# Substitutions in a minibinder against ORF16

The surface that this binder covers on ORF16, a protein of Nitrosopumilaceae spindle-shaped virus, combines helices and loops and mixes polar, charged and hydrophobic side chains. The binder has 89 residues in four helices.

Target sequence: MTYFETLLNEVSTGHFNANYKLIVICKLSSSPNFTETKENLAIELSQNNKDKPHPYFMTHNTVFDVLSKRLGLVEKIDNSYKLAGKLTPDQVKEIKKACKSKMETMA

Starting binder: SEKDRAVEDLLDYFWELGLPLPSLDKLEKAFERDPRAFKRLVRAAKALVRAVKRGLLSPEESRRRAREVERAVRRAIREVEAAEAARAQ

Structure prediction before any mutation:
Amino acid sequence: MTYFETLLNEVSTGHFNANYKLIVICKLSSSPNFTETKENLAIELSQNNKDKPHPYFMTHNTVFDVLSKRLGLVEKIDNSYKLAGKLTPDQVKEIKKACKSKMETMA
Amino acid sequence: SEKDRAVEDLLDYFWELGLPLPSLDKLEKAFERDPRAFKRLVRAAKALVRAVKRGLLSPEESRRRAREVERAVRRAIREVEAAEAARAQ
């Protein structure tokens, strides 16, 4: 399997009870060199929290520890994260579509 | 793994409730120490998330029950920390 096929399969069929992994994958897919800082990822994640029953924004190292250990498709580089592989522009469209579709079924 | 699934599920449910996320390492150790008790906590968190999403609870009831789940998880973590302290002596 290619990196793209593996990532798409994880997004489409993966077990998720919350959006934060999908939010990060979607953001990285559209970021320069598929890389984004923890600070910019925290901004993206904070928008997910505004509708929680306790709408308290948390940027927490555990989110990034989970991404480092459990996604397997994302790499940590200093204070940044990147996709572990590259995507063509058409593949980016497919991944973002899959992420957004998956999150809609969870809402 | 069964541990990875349970720990990630609990973190997902804490995220959905807006609670501070506990340490990944401490949650893993809490599972290892007592998997059955940990899975009961996961089920309690799941049930609360479902009730909130279905609109079954007032905002105050949701906050109260979320704090109860958080306290129970922190108690399990304190048991891990106590056990680690005892071994270090």

Every structure and binding verdict here comes from computation, not experiment. Each variant is built from the reference, the best design up to that point, and compared with it. All substitutions are in the binder.

## 1. Trp15 to Phe, Leu21 to Val

Trp15, in the first helix, rests against target Ala18, Tyr20, Leu45, Asn49 and Val63. Leu21, in the following loop, lies on target Thr62. True or false: this variant is predicted to bind less well than the reference.

Prediction: True. Phe15 keeps only target Tyr20 and Leu45, and Val21 hardly reaches target Thr62. Both smaller side chains probably leave surface uncovered.

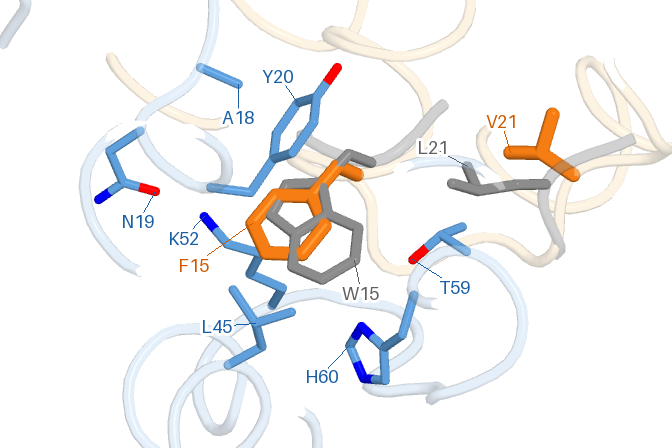
Trp15 to Phe and Leu21 to Val, with old side chains gray, new ones orange, and target residues including Tyr20 and Leu45 blue. Dashes in these pictures mark polar contacts in a single prediction; the discussion ignores those that don't recur across predictions.

## 2. Tyr13 to Phe, Leu21 to Ile

Tyr13, in the first helix, touches and hydrogen-bonds to target Asn17, while Leu21 covers target Thr62. Is this variant expected to bind better or worse?

Prediction: Far worse. Ile21 touches target Tyr56 and Thr62, but Phe13, lacking the hydroxyl, makes no lasting contact. Binder Asp12 also loses its links to target Lys21 and the Asn17 backbone, suggesting a disturbed polar network.

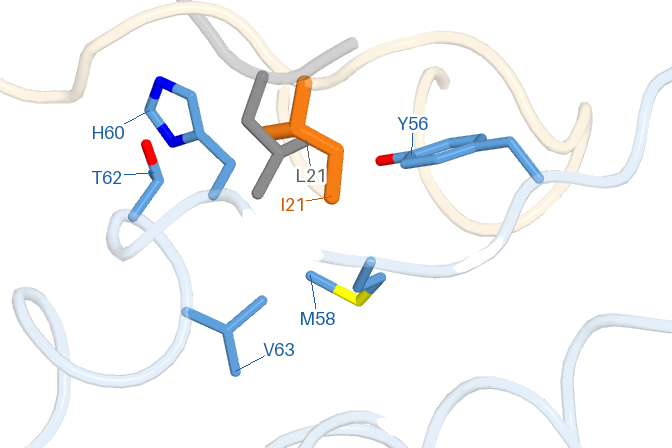
Leu21 to Ile, with target Tyr56, Thr62 and Val63.

## 3. Arg5 to Ser, Leu21 to Lys

Arg5, early in the first helix, leans on target His15, and Leu21 on target Thr62. I need predicted binding at least as good as the reference's. Does this variant clear that bar?

Prediction: No, it falls short. Ser5 loses contact, and Lys21 meets target Val63 instead. Either lost contact could be responsible.

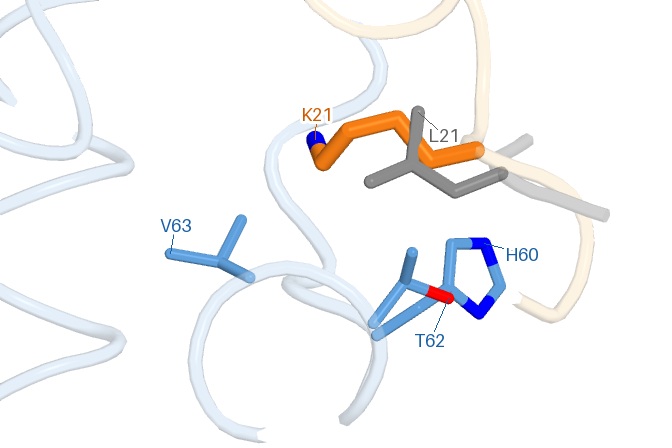
Leu21 to Lys, with target His60, Thr62 and Val63.

## 4. Asp9 to Leu, Pro22 to Leu

Asp9, in the first helix, hydrogen-bonds to target His15 and Asn17. The backbone of loop residue Pro22 bonds to target Thr62. Is this variant a predicted gain, a loss, or neutral?

Prediction: A large loss. Leu22 retains the backbone bond, but Leu9 cannot replace the carboxylate's hydrogen bonds, and binder Tyr13 stops lying against target Asn17. Position 9 is the likelier cause, though removing proline may also loosen the loop.

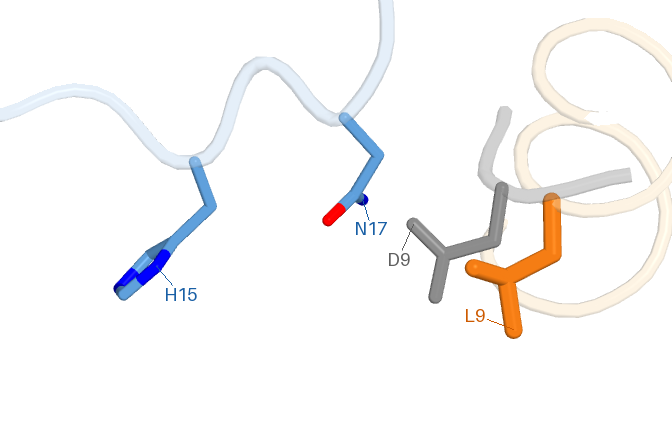
Asp9 to Leu, with target His15 and Asn17.

## 5. Glu8 to Leu, Glu28 to Asp

Glu8, in the first helix, forms salt bridges with target Lys21 and Arg70. Glu28, in the second, pairs with target Lys69 and Arg70. Do these substitutions compromise predicted recognition?

Prediction: No, recognition improves, and this variant becomes the reference. Leu8 settles on target Val66, and Asp28 keeps the Arg70 bridge. Binder Leu21 gains a backbone bond to target Thr62, and binder Leu24 reaches target Arg70. Hydrophobic burial may outweigh exposed salt bridges, although neither substitution is tested alone.

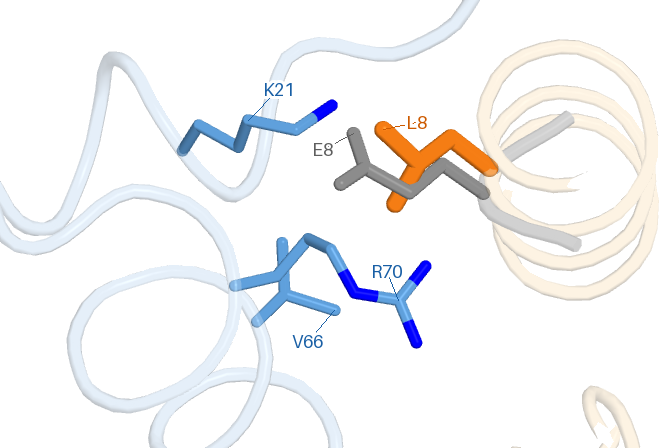
Glu8 to Leu, with target Lys21, Val66 and Arg70.

## 6. Asp12 to Tyr, Glu70 to Ile

Asp12, in the first helix, hydrogen-bonds to target Tyr20 and the Asn17 backbone and pairs with target Lys21. Binder Glu70, in the fourth helix, grazes target His54. Should this pair be avoided?

Prediction: Yes, binding drops sharply. Tyr12 touches target Ala18 and Met106 but makes none of those polar bonds, and Ile70 has no lasting contact. Binder Asp9 and Tyr13 lose contacts with target Asn17 too, so Asp12 may position its neighbors.

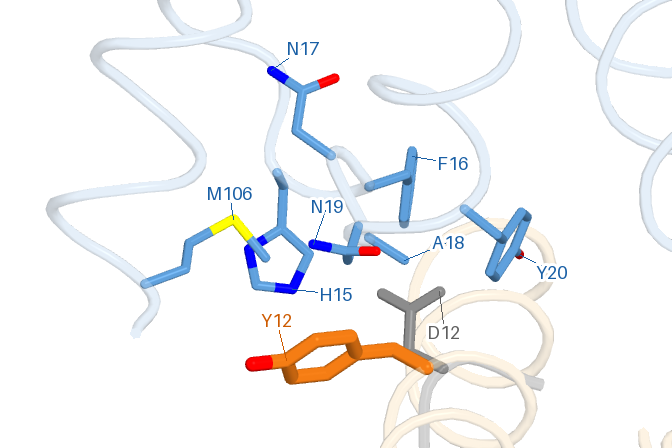
Asp12 to Tyr, with target Asn17, Ala18, Tyr20 and Met106.

## 7. Glu16 to Ser, Leu24 to Asn

Glu16, in the first helix, touches target Ala18 and pairs with target Lys52. Leu24, in the second, covers target Asp65, Val66 and Arg70. True or false: predicted binding weakens.

Prediction: False; it is about the same, and the reference stays. Ser16 makes only glancing contact, while Asn24 hydrogen-bonds to target Arg70 and the Thr62 backbone. These bonds may offset the lost packing and salt bridge.

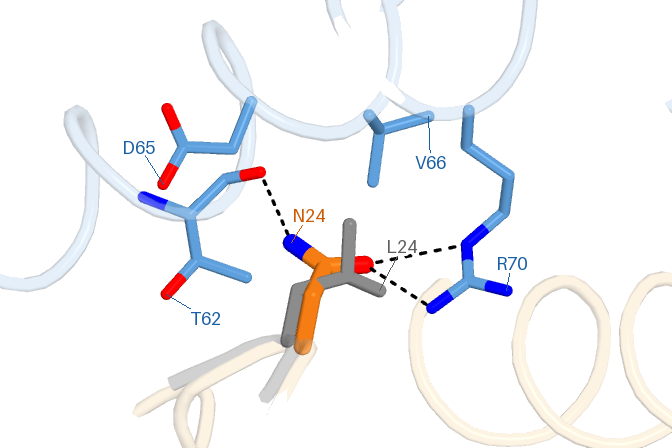
Leu24 to Asn, with target Thr62, Asp65, Val66 and Arg70.

## 8. Asp4 to Ala, Leu17 to Pro, Leu24 to Phe

Asp4 pairs with target Arg70, and Leu17, late in the same first helix, brushes target Lys52, Pro53 and His54. Leu24 covers target Asp65, Val66 and Arg70. Is binding expected to be better or worse?

Prediction: Far worse, with no reliable placement of the binder to show contacts. Proline may disrupt the helix, but the three effects cannot be separated.

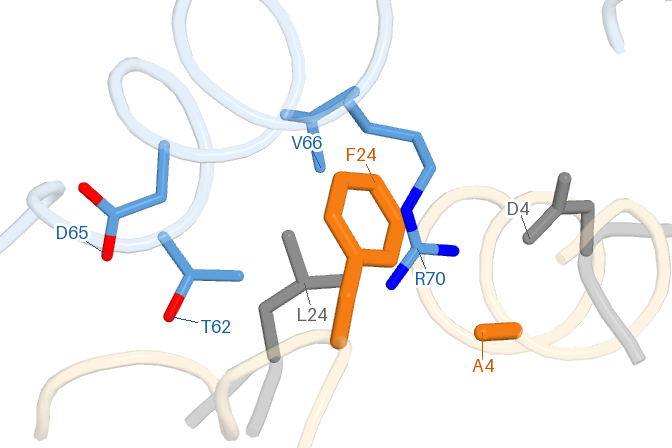
Leu24 to Phe and Asp4 to Ala, overlaid on the reference's pose, with target Asp65, Val66 and Arg70.

## 9. Asp12 to Val, Leu17 to Glu

Asp12 bonds to target Asn17, Tyr20 and Lys21, while Leu17 skims target Lys52 through His54. Is this variant predicted at least to match the reference?

Prediction: No, it falls far short. Glu17 remains peripheral, and Val12 touches only target Phe16. Binder Asp9 loses both hydrogen bonds, again suggesting that the polar network depends on Asp12.

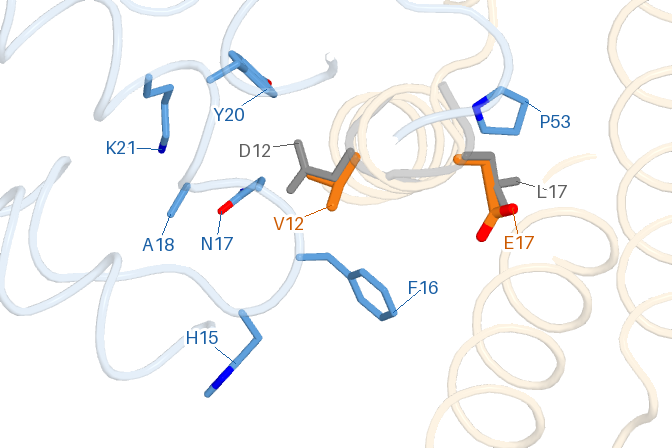
Asp12 to Val and Leu17 to Glu, with target Phe16, Asn17, Tyr20, Lys21 and Pro53.

## 10. Trp15 to Tyr, Pro20 to Glu

Trp15 now spans target Ala18, Tyr20, Leu45, Asn49, His60 and Val63. Pro20, in the loop, has no persistent contact. How would you label the predicted effect: gain, loss or neutral?

Prediction: Loss. Tyr15 hydrogen-bonds to target Asn49 but gives up Leu45, His60 and Val63. Glu20 reaches target Thr59, while binder Leu21 loses its backbone bond. The new contacts apparently cannot replace the larger ring's coverage or the proline's rigidity.

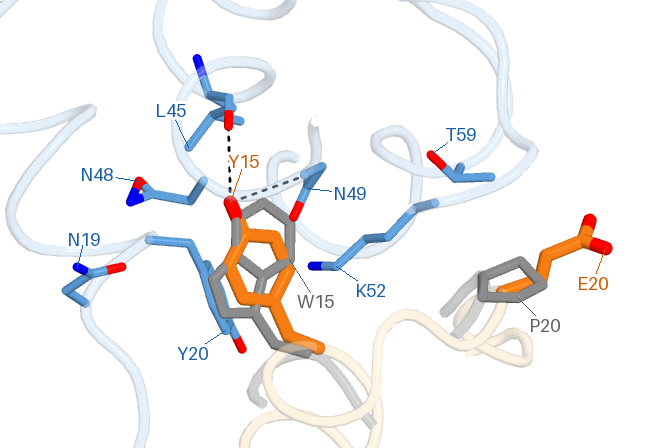
Trp15 to Tyr and Pro20 to Glu, with target Tyr20, Leu45, Asn49 and Thr59.

## 11. Leu11 to Phe, Leu24 to Phe

Leu11, in the first helix, sits on target Thr62, and Leu24 on target Asp65, Val66 and Arg70. Does this pair compromise modelled recognition?

Prediction: Yes, severely. Both rings touch target Thr62 and Val66, but binder Leu8 leaves that valine and binder Leu21 loses its backbone bond. The rings probably crowd out existing contacts.

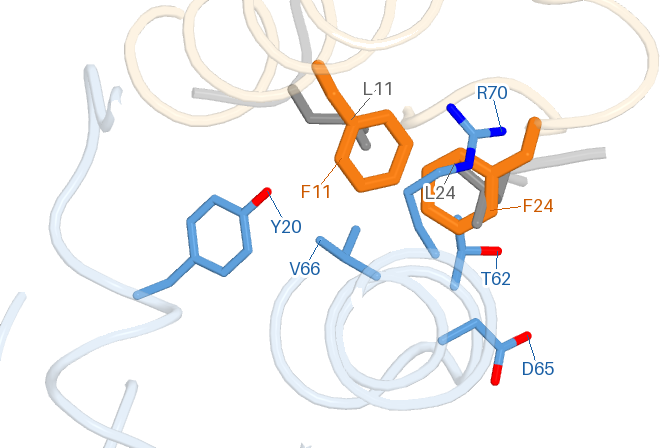
Leu11 to Phe and Leu24 to Phe, with target Thr62, Asp65, Val66 and Arg70.

## 12. Leu11 to Glu, Leu17 to Gln, Arg63 to Gln

Leu11 touches target Thr62, Leu17 skims target Lys52 through His54, and Arg63, in the fourth helix, rests on target Pro53. Should this combination be avoided?

Prediction: Yes, binding falls steeply. Neither glutamine holds a contact. Glu11 hydrogen-bonds to target Tyr20, while binder Asp12 loses its own bond there. The added carboxylate may compete with Asp12.

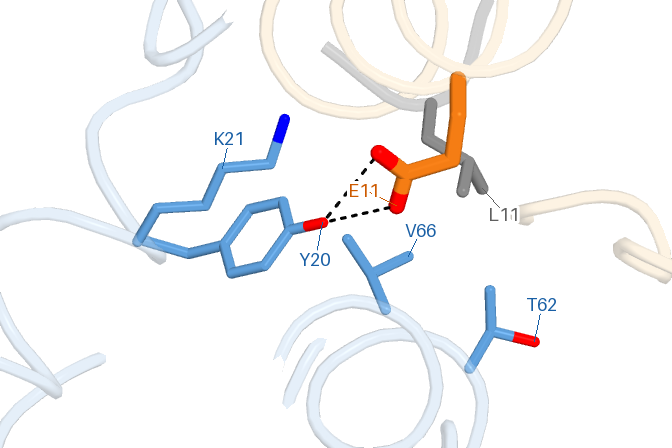
Leu11 to Glu, with target Tyr20, Lys21, Thr62 and Val66.

## 13. Trp15 to Tyr, Pro20 to Glu, Arg63 to Glu

Trp15 fills the patch around target Tyr20 and Leu45, Pro20 has no regular partner, and Arg63 touches target Pro53. True or false: this variant is expected to bind less well than the reference.

Prediction: True. Tyr15 hydrogen-bonds to target Asn48 but rests only on Ala18 and Tyr20. Glu20 finds no partner, and Glu63 meets target His54. As in variant 10, reduced coverage at position 15 is a plausible cause.

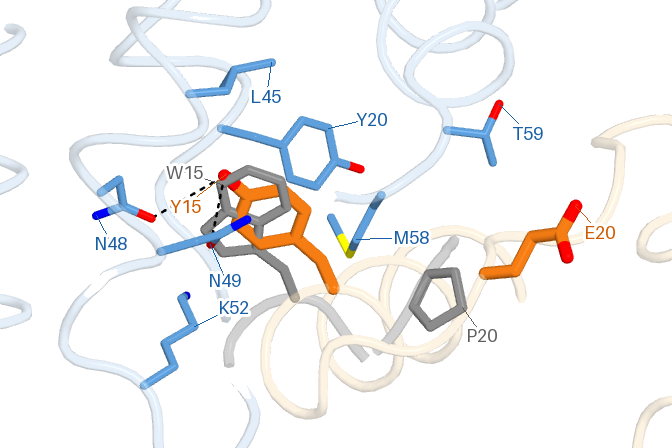
Trp15 to Tyr and Pro20 to Glu, with target Tyr20, Leu45, Asn48 and Thr59.

## 14. Asp4 to Trp, Asp12 to Ala

Asp4 pairs with target Arg70, and Asp12 bonds to target Asn17, Tyr20 and Lys21. Would predicted binding be better or worse?

Prediction: Much worse. Trp4 lies against target Arg70, but Ala12 scarcely touches the target, and binder Asp9 and Tyr13 again lose contacts with target Asn17. With even a small replacement faring badly, the missing carboxylate seems more important than bulk.

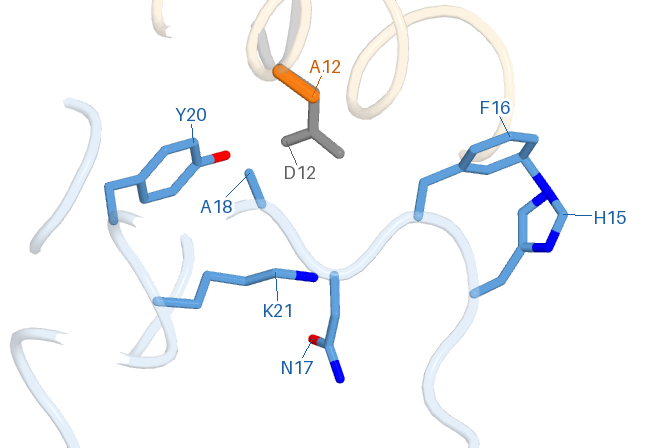
Asp12 to Ala, with target Asn17, Ala18, Tyr20 and Lys21.

## 15. Asp12 to Leu, Leu21 to Met

Asp12 links target Asn17, Tyr20 and Lys21, while Leu21 touches target Thr62 and bonds to it through its own backbone. Does this variant reach the reference's predicted level?

Prediction: No, it misses widely. Met21 spreads across target Tyr20, Thr59, Thr62 and Val63, but Leu12 touches only target Ala18, and binder Asp9 loses both bonds. Extra packing apparently cannot compensate for the polar network.

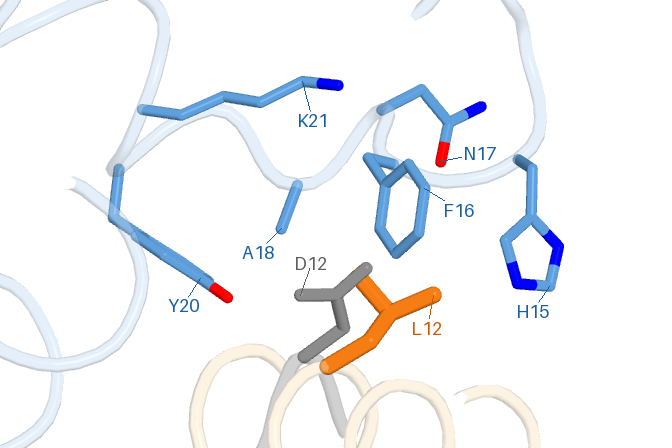
Asp12 to Leu, with target Asn17, Ala18, Tyr20 and Lys21.

## 16. Glu16 to Trp, Leu24 to Glu, Asp28 to Tyr

Glu16 pairs with target Lys52, Leu24 covers target Asp65, Val66 and Arg70, and Asp28 pairs with target Arg70. Is the predicted effect a gain, a loss, or neutral?

Prediction: Loss. Trp16 makes little contact, and Tyr28 lies on target Arg70. Glu24 pairs with that arginine but sits near target Asp65, where like charges may repel.

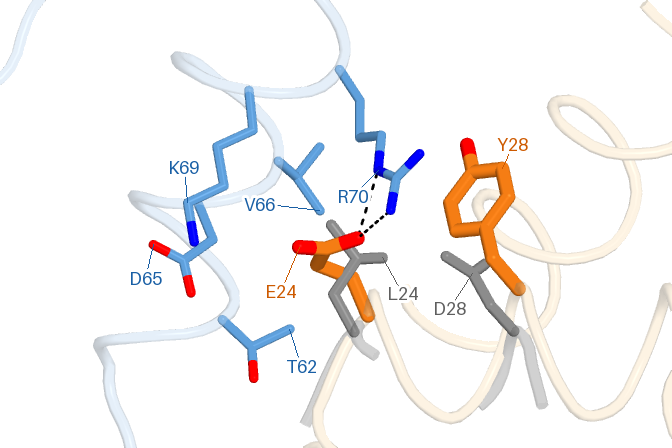
Leu24 to Glu and Asp28 to Tyr, with target Asp65, Val66, Lys69 and Arg70.

## 17. Asp4 to Trp, Arg63 to Lys, Ala82 to Glu

Asp4 pairs with target Arg70, Arg63 rests on target Pro53, and Ala82, late in the fourth helix, has no stable contact. Is predicted recognition compromised?

Prediction: No, it improves, making this variant the reference. Trp4 lies against target Arg70, which binder Leu24 and Asp28 release. Lys63 only grazes target Pro53, Glu82 has no partner, and binder Arg67 gains a hydrogen bond to target His54. An aromatic ring suits arginine's flat, charged group and may help here, but the credit cannot be divided.

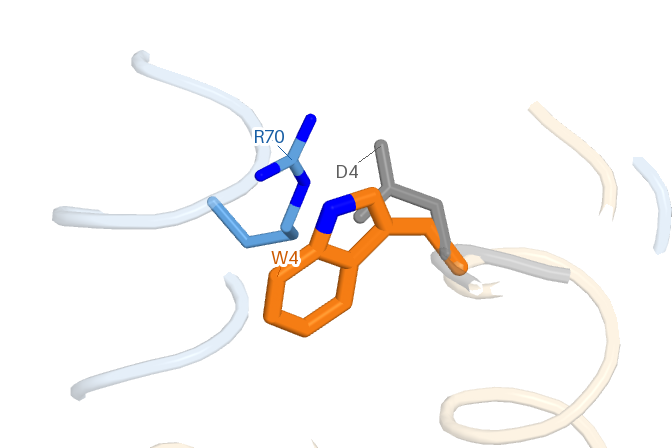
Asp4 to Trp, with target Arg70.

## 18. Leu8 to Ile, Glu16 to Pro, Leu17 to Glu

Leu8 touches target Val66, Glu16 touches target Ala18, and Leu17 now shares a backbone hydrogen bond with target His54. Should this combination be avoided?

Prediction: Yes, binding drops greatly, and the binder's position is too uncertain to assign contacts. As in variant 8, proline may distort the first helix, though the other substitutions could contribute.

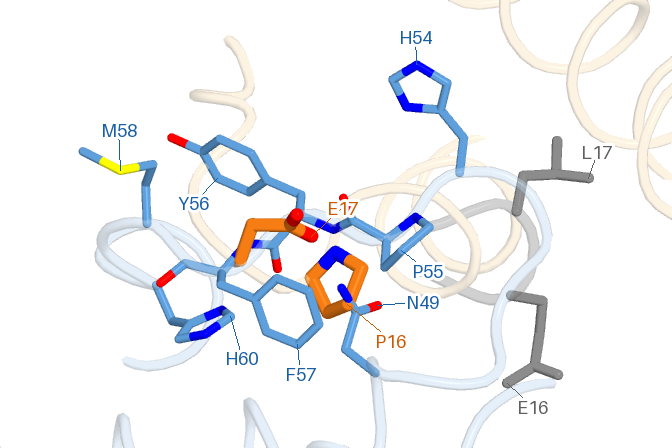
Glu16 to Pro and Leu17 to Glu, overlaid on the reference's pose, with target Asn49, His54 and Tyr56.

## 19. Tyr13 to Val, Val52 to Ala

Tyr13 lies against target Asn17, and Val52, in the third helix, against target Pro53. True or false: this variant is predicted to bind less well.

Prediction: True, by a wide margin. Neither smaller residue maintains contact, and binder Trp15 loses its hold on target Asn48. Removing two supports may loosen the interface.

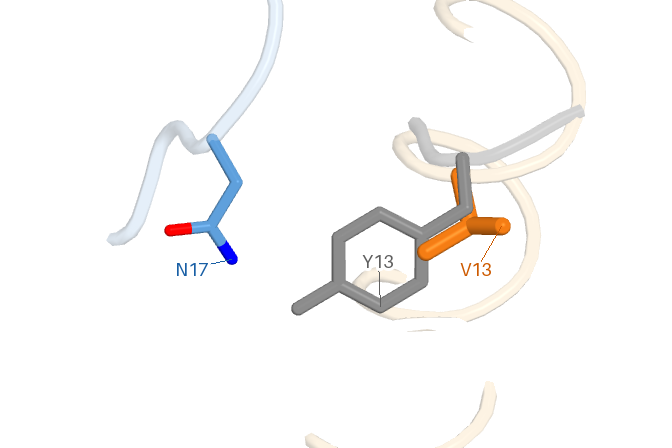
Tyr13 to Val, with target Asn17.

## What the predictions favor

Variant 17 is the best design, with a confidently modelled interface and much better predicted binding than the start. It carries Asp4 to Trp, Glu8 to Leu, Glu28 to Asp, Arg63 to Lys and Ala82 to Glu.

Final binder: SEKWRAVLDLLDYFWELGLPLPSLDKLDKAFERDPRAFKRLVRAAKALVRAVKRGLLSPEESKRRAREVERAVRRAIREVEEAEAARAQ

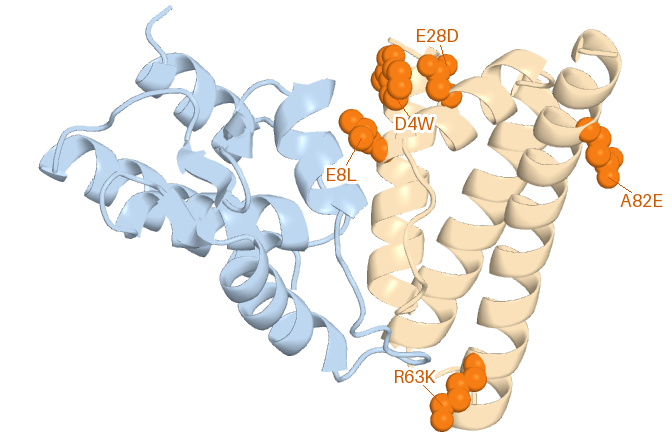
The final complex, with the target pale blue, the binder pale orange and side chains that differ from the start as orange spheres.

The predictions favor a polar core on the binder's first helix. Asp12 engages target Asn17, Tyr20 and Lys21, supported by Asp9 on target His15 and Asn17 and by Tyr13 on target Asn17. Beside it, Trp15 covers the patch around target Tyr20, Leu45 and Val63 more fully than smaller rings do.

They also favor leucines at binder positions 8, 11 and 21 against target Val66 and Thr62, and a loop whose backbone bonds to target Tyr56 and Thr62. Position 24 appears to accept leucine or asparagine, and target Arg70 can be met by tryptophan at position 4 without a salt bridge.

Since substitutions always come in groups, these preferences are inferences. The predictions argue against removing the carboxylates at 9 and 12, shrinking 13 or 15, placing phenylalanines at 11 and 24, bringing an acid near target Asp65, or putting proline late in the first helix.